The target is a CYTH domain-containing protein from Alphaproteobacteria.

Target sequence: MEIERKFLVKDDSWKSEILKSEKILQFYLTDENQTPTLRLRLKEATGILTIKYPSTSSSILIREEFEYEIPVKDVLAQQKSAKGQAIQKTRHHVSGPGNLVWEVDVFESPKAGLVLAEIELNNADDRIILPKWVGEEVTSDAAYSNIKMAFLDSKPT

Starting minibinder: SEKEDNIAAFALLVVYGAPPGMTEEEMFEEVKEMFRRKYGREPDEEDERVIREYLRETIEERRRQQ

The predicted pose of the binder on its target:
């Protein structure tokens, strides 16, 4: 499992280093407090189902997260059953120091205008050179987690 | 069909991700760009008809939610 670090962005100079971009829509089929969580994602023409179990003190789970490619039509058919808000964002793959590729997510909804930069590492202790456009690290800030953003205004629709 | 499902997906992504003030014609061009990325070719006349159909349906659905 890869380690992920998450950062705010200081400015928009990263835009000159974009390698590719993809539109993403994702939504949950489970309420915020349900376990396991069920999330559907539409990434361009790829449908993705993610099932995530919490870590528990019982430690019976061998795997915490399961991800499956599913037919796009099955994502489309279930949009009306979404819980919370759908997350709409454009993910940019951005070249950075050390030949690292950053994922810079520009949110359209919720929190329109939010920009988060993520980098996947092999080891938590890996030293990386941060691009000059990278700002405050928010890796452990739950306010920037997908599930918290999806349930910011948790009224039935 | 799978192609129609993908076109429906592109329409959804474009409409729900559109900045304020984006026109329907601009959205149509965005969906065509996504089509080109997926299929490596220009949409033909039938493809364009299907794109417009899903785009209009998606725009109407978003308006009902607002």

All structures here are computer models, and every effect on binding is predicted from them rather than measured.

## Variant 1: Arg62→Lys

Arg62 sits in the binder's third helix and has no lasting contact with the target. With lysine there, the design comes out ahead in the prediction and becomes the working design. Lys62 keeps the positive charge and also stays clear of the target, so the contacts don't explain the gain.

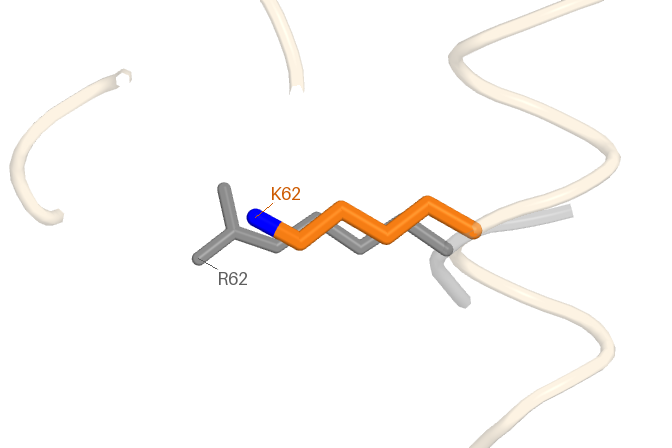
Arg62→Lys, with no target residue near enough to draw; close-ups show the old side chain in gray, the new one in orange and target residues in blue. In every panel, a dashed line is a polar contact in that particular model; a bond that most other predictions lack is treated as absent in the text.

## Variant 2: Asp5→Lys

Asp5, in the binder's first helix, rests against target Lys73. The variant ranks lower, so Asp5 stays. The model cannot place this binder reliably. A plausible cause is the charge reversal, which puts a positive side chain beside a positive target residue.

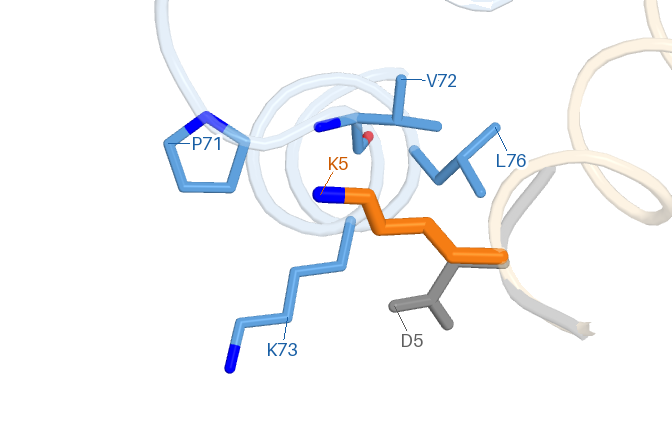
Asp5→Lys overlaid on the earlier pose, with target Pro71, Val72, Lys73 and Leu76.

## Variant 3: Phe10→Leu

In the first helix, Phe10 lays its ring against target Glu44 and Ala45. Leucine comes out behind in the prediction and is dropped. The binder sits differently, and Leu10 finds no consistent partner. Hydrophobicity alone seems insufficient here, and the reach and flat face of the ring may be what suits this loop.

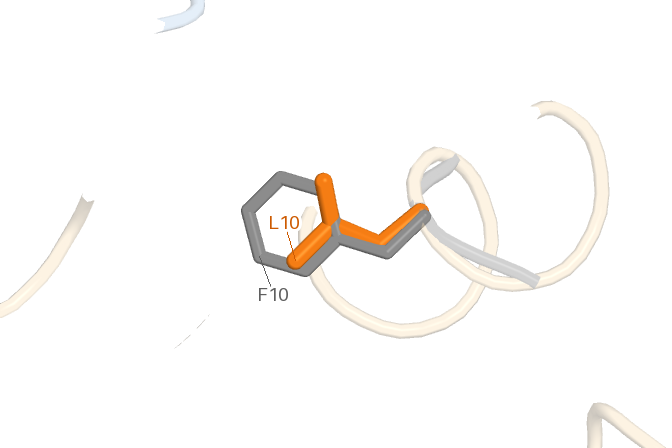
Phe10→Leu with the old binder overlaid on the new pose and no target residue within drawing range.

## Variant 4: Leu13→Arg

Leu13, also in the first helix, nestles among target Lys23, Ile24, Leu25, Leu42 and Glu44. The arginine variant ranks far lower and is set aside. It has no dependable binding pose. Although Glu44 offers an opposite charge, the patch is largely made of hydrocarbon, and burying a long, charged side chain there is probably costly.

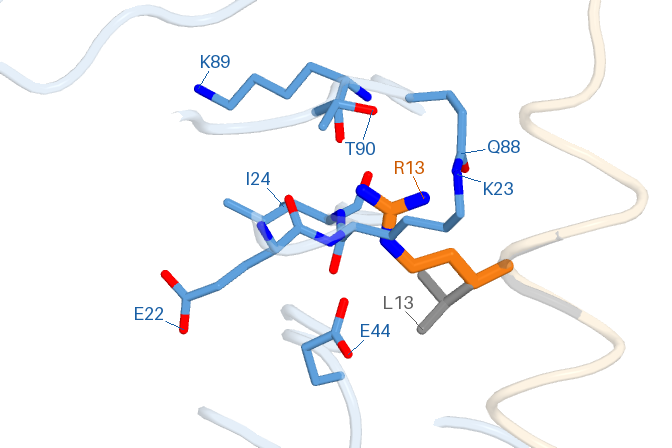
Leu13→Arg overlaid on the earlier pose, with target residues including Lys23, Ile24, Glu44 and Gln88.

## Variant 5: Leu13→Val

This change shortens the same binder leucine, whose partners include target Leu25 and Leu42. The prediction puts the variant behind, and the working design keeps Leu13. Where the valine version would bind is uncertain. Being one carbon smaller, valine may leave the patch underfilled.

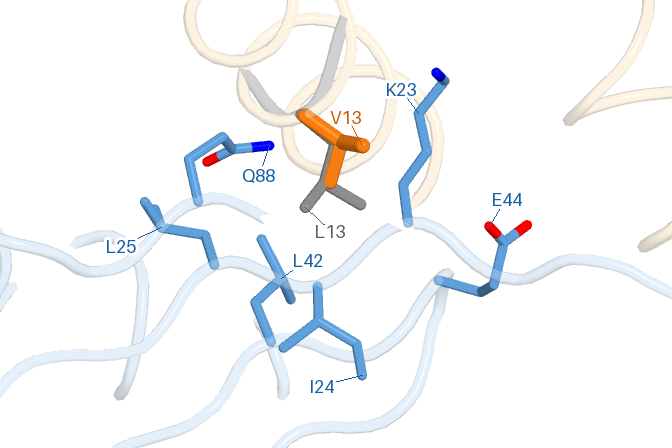
Leu13→Val overlaid on the earlier pose, with target Lys23, Ile24, Leu25, Leu42, Glu44 and Gln88.

## Variant 6: Asp44→Ser

The binder's Asp44 lies in a loop and does not engage the target in any sustained way. Serine ranks higher and joins Lys62 in the working design. Ser44 is likewise uninvolved in the interface. Removing a negative charge might affect the loop or the overall electrostatics, but the contacts offer no explanation.

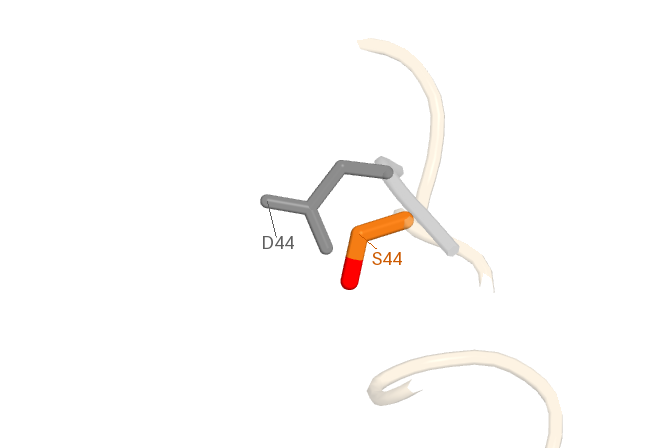
Asp44→Ser in the binder, with no target residue close enough to show.

## Variant 7: Asp5→Asn + Phe10→Tyr

In the current working design, Asp5 only grazes target Val72, Lys73 and Leu76, while Phe10 leans on target Ala45. The pair comes out far behind in the prediction, and neither change is kept. No convincing placement emerges. One change removes a charge and the other adds a hydroxyl, and this variant alone cannot separate their effects.

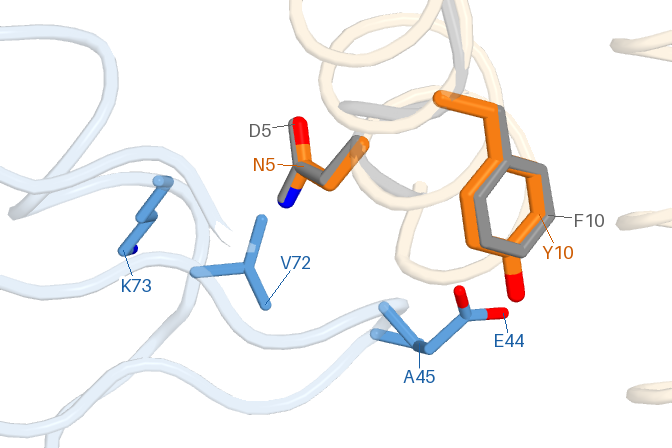
Asp5→Asn + Phe10→Tyr overlaid on the earlier pose, with target Glu44, Ala45, Val72 and Lys73.

## Variant 8: Phe10→Tyr

Here Asp5 is left in place, and only the binder ring touching target Ala45 changes. This variant also ranks far lower, so Phe10 remains. The pose is again uncertain. Tyrosine is therefore enough to cause a large predicted loss, which leaves the effect of Asn5 unknown. Its hydroxyl may lack room against the target loop, or be buried without a hydrogen-bond partner.

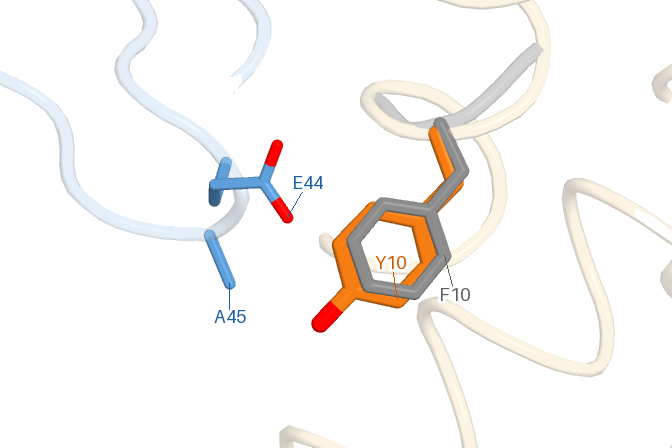
Phe10→Tyr beside target Glu44 and Ala45.

## Variant 9: Phe10→His + Gly17→Lys

Phe10 contacts target Ala45, and Gly17, farther along the first helix, brushes target Gln88 and Glu108. In the prediction this combination falls far behind, and it is discarded. The model settles on no clear arrangement. Histidine is smaller and more polar than phenylalanine, while lysine may crowd a spot that glycine leaves open, despite the nearby glutamate. Either or both could be responsible.

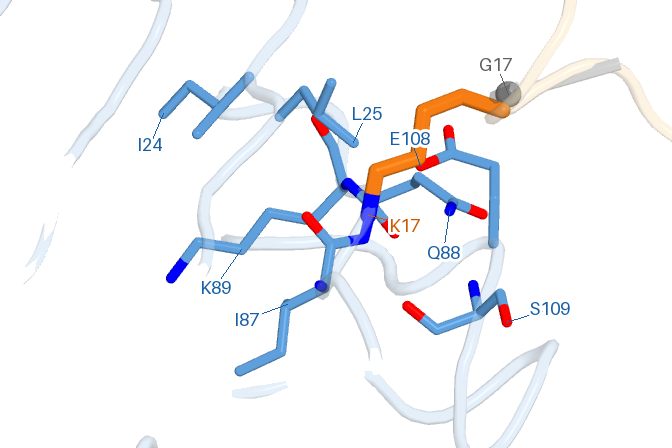
Gly17→Lys overlaid on the earlier pose, with target residues including Leu25, Gln88, Glu108 and Ser109.

## Variant 10: Leu12→Phe

Leu12 in the first helix fits against target Leu25 and Gln79. Phenylalanine ranks far lower, leaving the working design as it is. The variant cannot be positioned with confidence. Both side chains are hydrophobic, so the likely problem is shape, with a broad, rigid ring in a space that suits leucine.

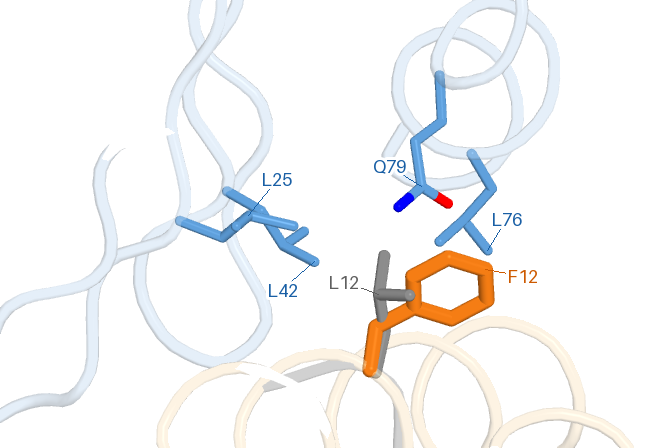
Leu12→Phe overlaid on the earlier pose, with target Leu25, Leu42, Leu76 and Gln79.

## Variant 11: Leu13→Phe + Arg37→Gln

Binder Leu13 occupies the patch around target Leu25 and Leu42, and Arg37 in the second helix forms a salt bridge with target Glu44. Together the changes come out far behind in the prediction and are not carried forward. There is no trustworthy pose to inspect. The ring may overfill the patch, and neutral glutamine cannot form a salt bridge, but their shares of the loss are unknown.

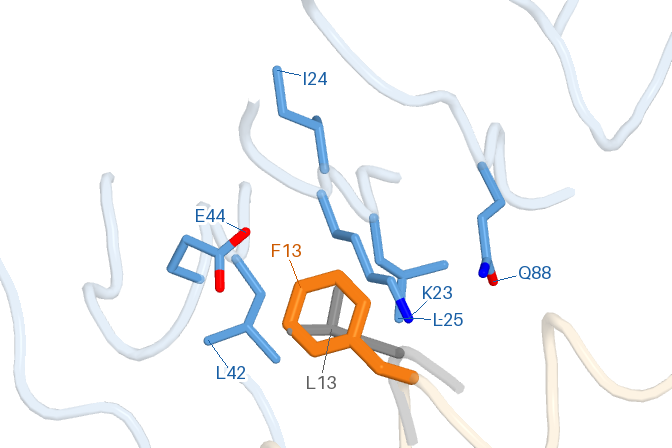
Leu13→Phe with target Lys23, Ile24, Leu25, Leu42, Glu44 and Gln88.

## Variant 12: Ala9→Lys

Ala9 points its methyl group from the first helix onto target Leu42. With lysine, the design ranks far lower, so alanine stays. The binder's placement becomes unclear. Alanine probably lets the helix lie close to the target, whereas lysine forces both length and charge against a nonpolar residue.

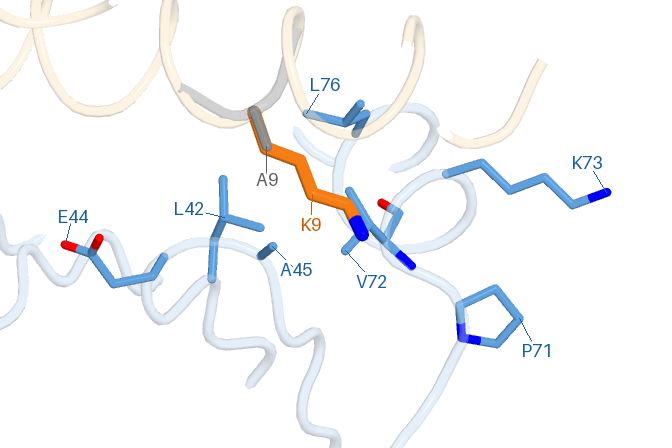
Ala9→Lys overlaid on the earlier pose, with target residues including Leu42, Val72, Lys73 and Leu76.

## Variant 13: Lys38→Phe

Lys38, in the binder's second helix, lies against target Ala45. The prediction places phenylalanine far behind, and Lys38 is retained. No reliable complex is modelled. A hydrophobic ring might seem a natural neighbor for alanine, but lysine can offer its flexible carbon chain while keeping its charged tip in water, which may suit this spot better.

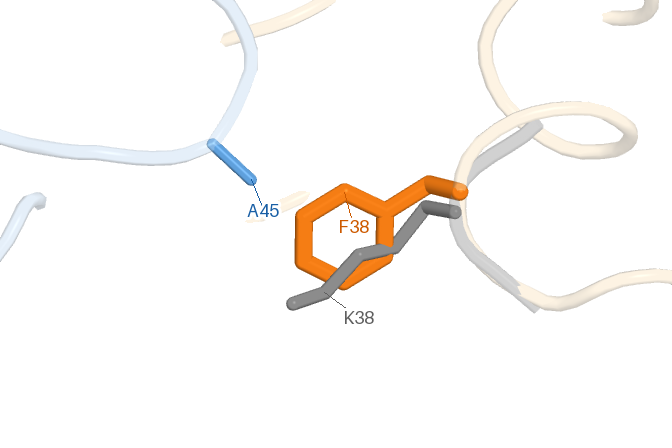
Lys38→Phe overlaid on the earlier pose, with target Ala45.

## Variant 14: Ala9→Phe + Lys38→Tyr

Aromatic rings replace binder Ala9, which touches target Leu42, and binder Lys38, which touches target Ala45. The result ranks far lower, and both changes are dropped. Its pose is unresolved. Neither change is isolated, though the loss fits the earlier signs that position 9 has little room and position 38 takes a ring poorly.

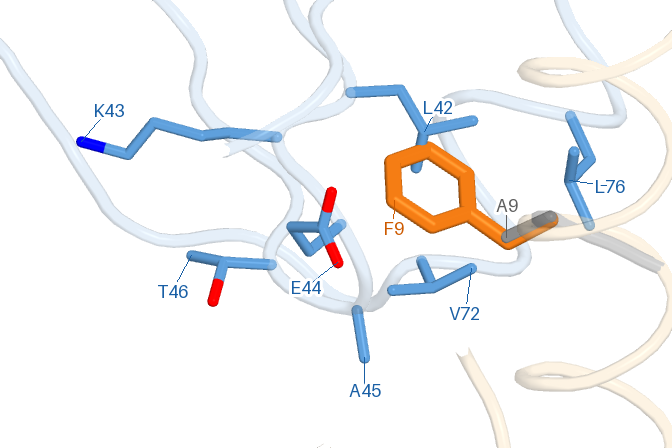
Ala9→Phe overlaid on the earlier pose, with target residues including Leu42, Ala45, Val72 and Leu76.

## Variant 15: Tyr16→Met

Tyr16, late in the first helix, presses against target Leu25 and Gln88. Methionine comes out ahead in the prediction and enters the working design. Met16 only skims Gln88, so added contact does not account for the gain. A slimmer, more flexible side chain may let the rest of the helix settle more easily.

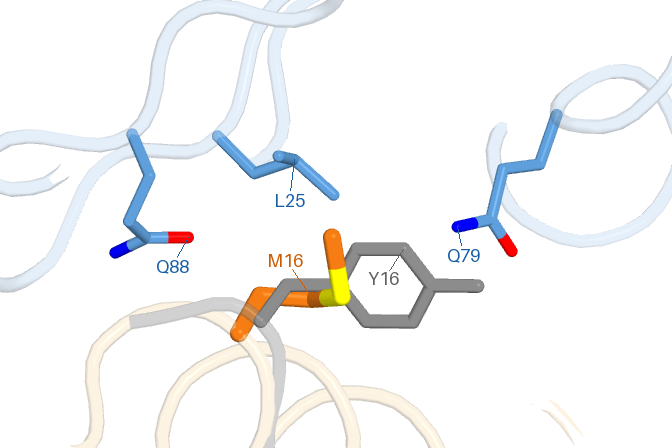
Tyr16→Met with target Leu25, Gln79 and Gln88.

## Variant 16: Leu13→Ile + Val14→Gln

Binder Leu13 contacts target Lys23, Ile24, Leu25, Leu42 and Glu44, while its neighbor Val14 just reaches Lys23. This pair ranks higher, and both changes are kept.

Ile13 trades target Ile24 for Gln88 and holds the other contacts, and Gln14 forms a hydrogen bond to Lys23. Elsewhere, binder Leu12 gains target Leu76 and binder Met16 gains target Leu25, while binder Asp5 loses target Lys73. Isoleucine preserves leucine's nonpolar volume, which valine does not, and glutamine's amide suits a lysine partner. Both could help, but neither can be credited alone.

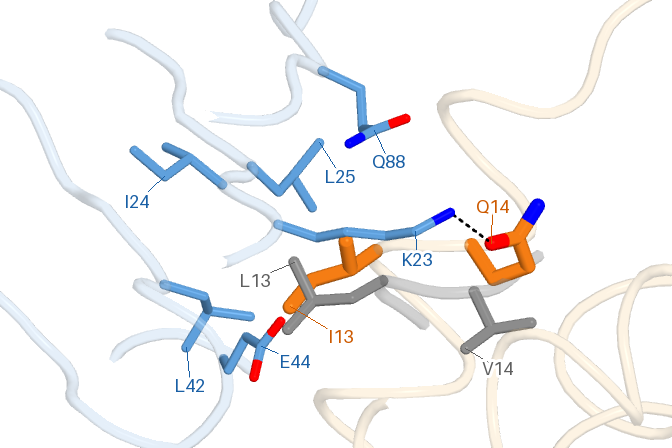
Leu13→Ile + Val14→Gln with target Lys23, Ile24, Leu25, Leu42, Glu44 and Gln88.

## What the predictions favor

The best design overall carries Leu13→Ile + Val14→Gln + Tyr16→Met + Asp44→Ser + Arg62→Lys. It ranks far higher than the start, and its interface is predicted with confidence.

Final sequence: SEKEDNIAAFALIQVMGAPPGMTEEEMFEEVKEMFRRKYGREPSEEDERVIREYLRETIEEKRRQQ

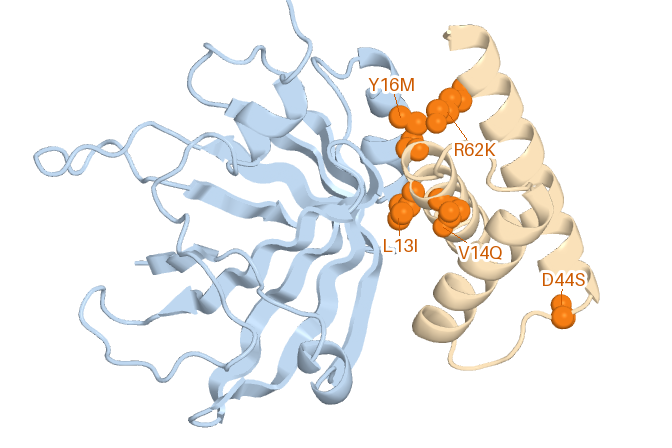
The whole final complex, with the target in pale blue, the binder in pale orange and side chains that differ from the start as orange spheres.

The predictions favor a closely fitted, nonpolar face on the binder's first helix. That means a small alanine at 9 against target Leu42, phenylalanine at 10 on the target's Glu44–Ala45 loop, and leucine at 12 against target Leu25, Leu76 and Gln79. Position 13 suits an aliphatic side chain of leucine or isoleucine size, and at 16 flexible methionine is preferred to tyrosine.

Around that face, the modelled binder meets the target's charges with complementary partners. Binder Gln14 hydrogen-bonds to target Lys23, binder Glu30 forms a salt bridge with the same lysine, and binder Arg37 pairs with target Glu44. Binder Met34 lies against both of those target residues, and binder Asn6 and Lys38 touch target Ala45. Of these surrounding positions, only 38 is tested on its own.

The changes to avoid, by these predictions, are a long positive side chain at 5, 9 or 13, a shorter one at 13, leucine or tyrosine at 10, and phenylalanine at 12 or 38. Rings at 9 and 13 also look unfavorable, though they appear only alongside other changes.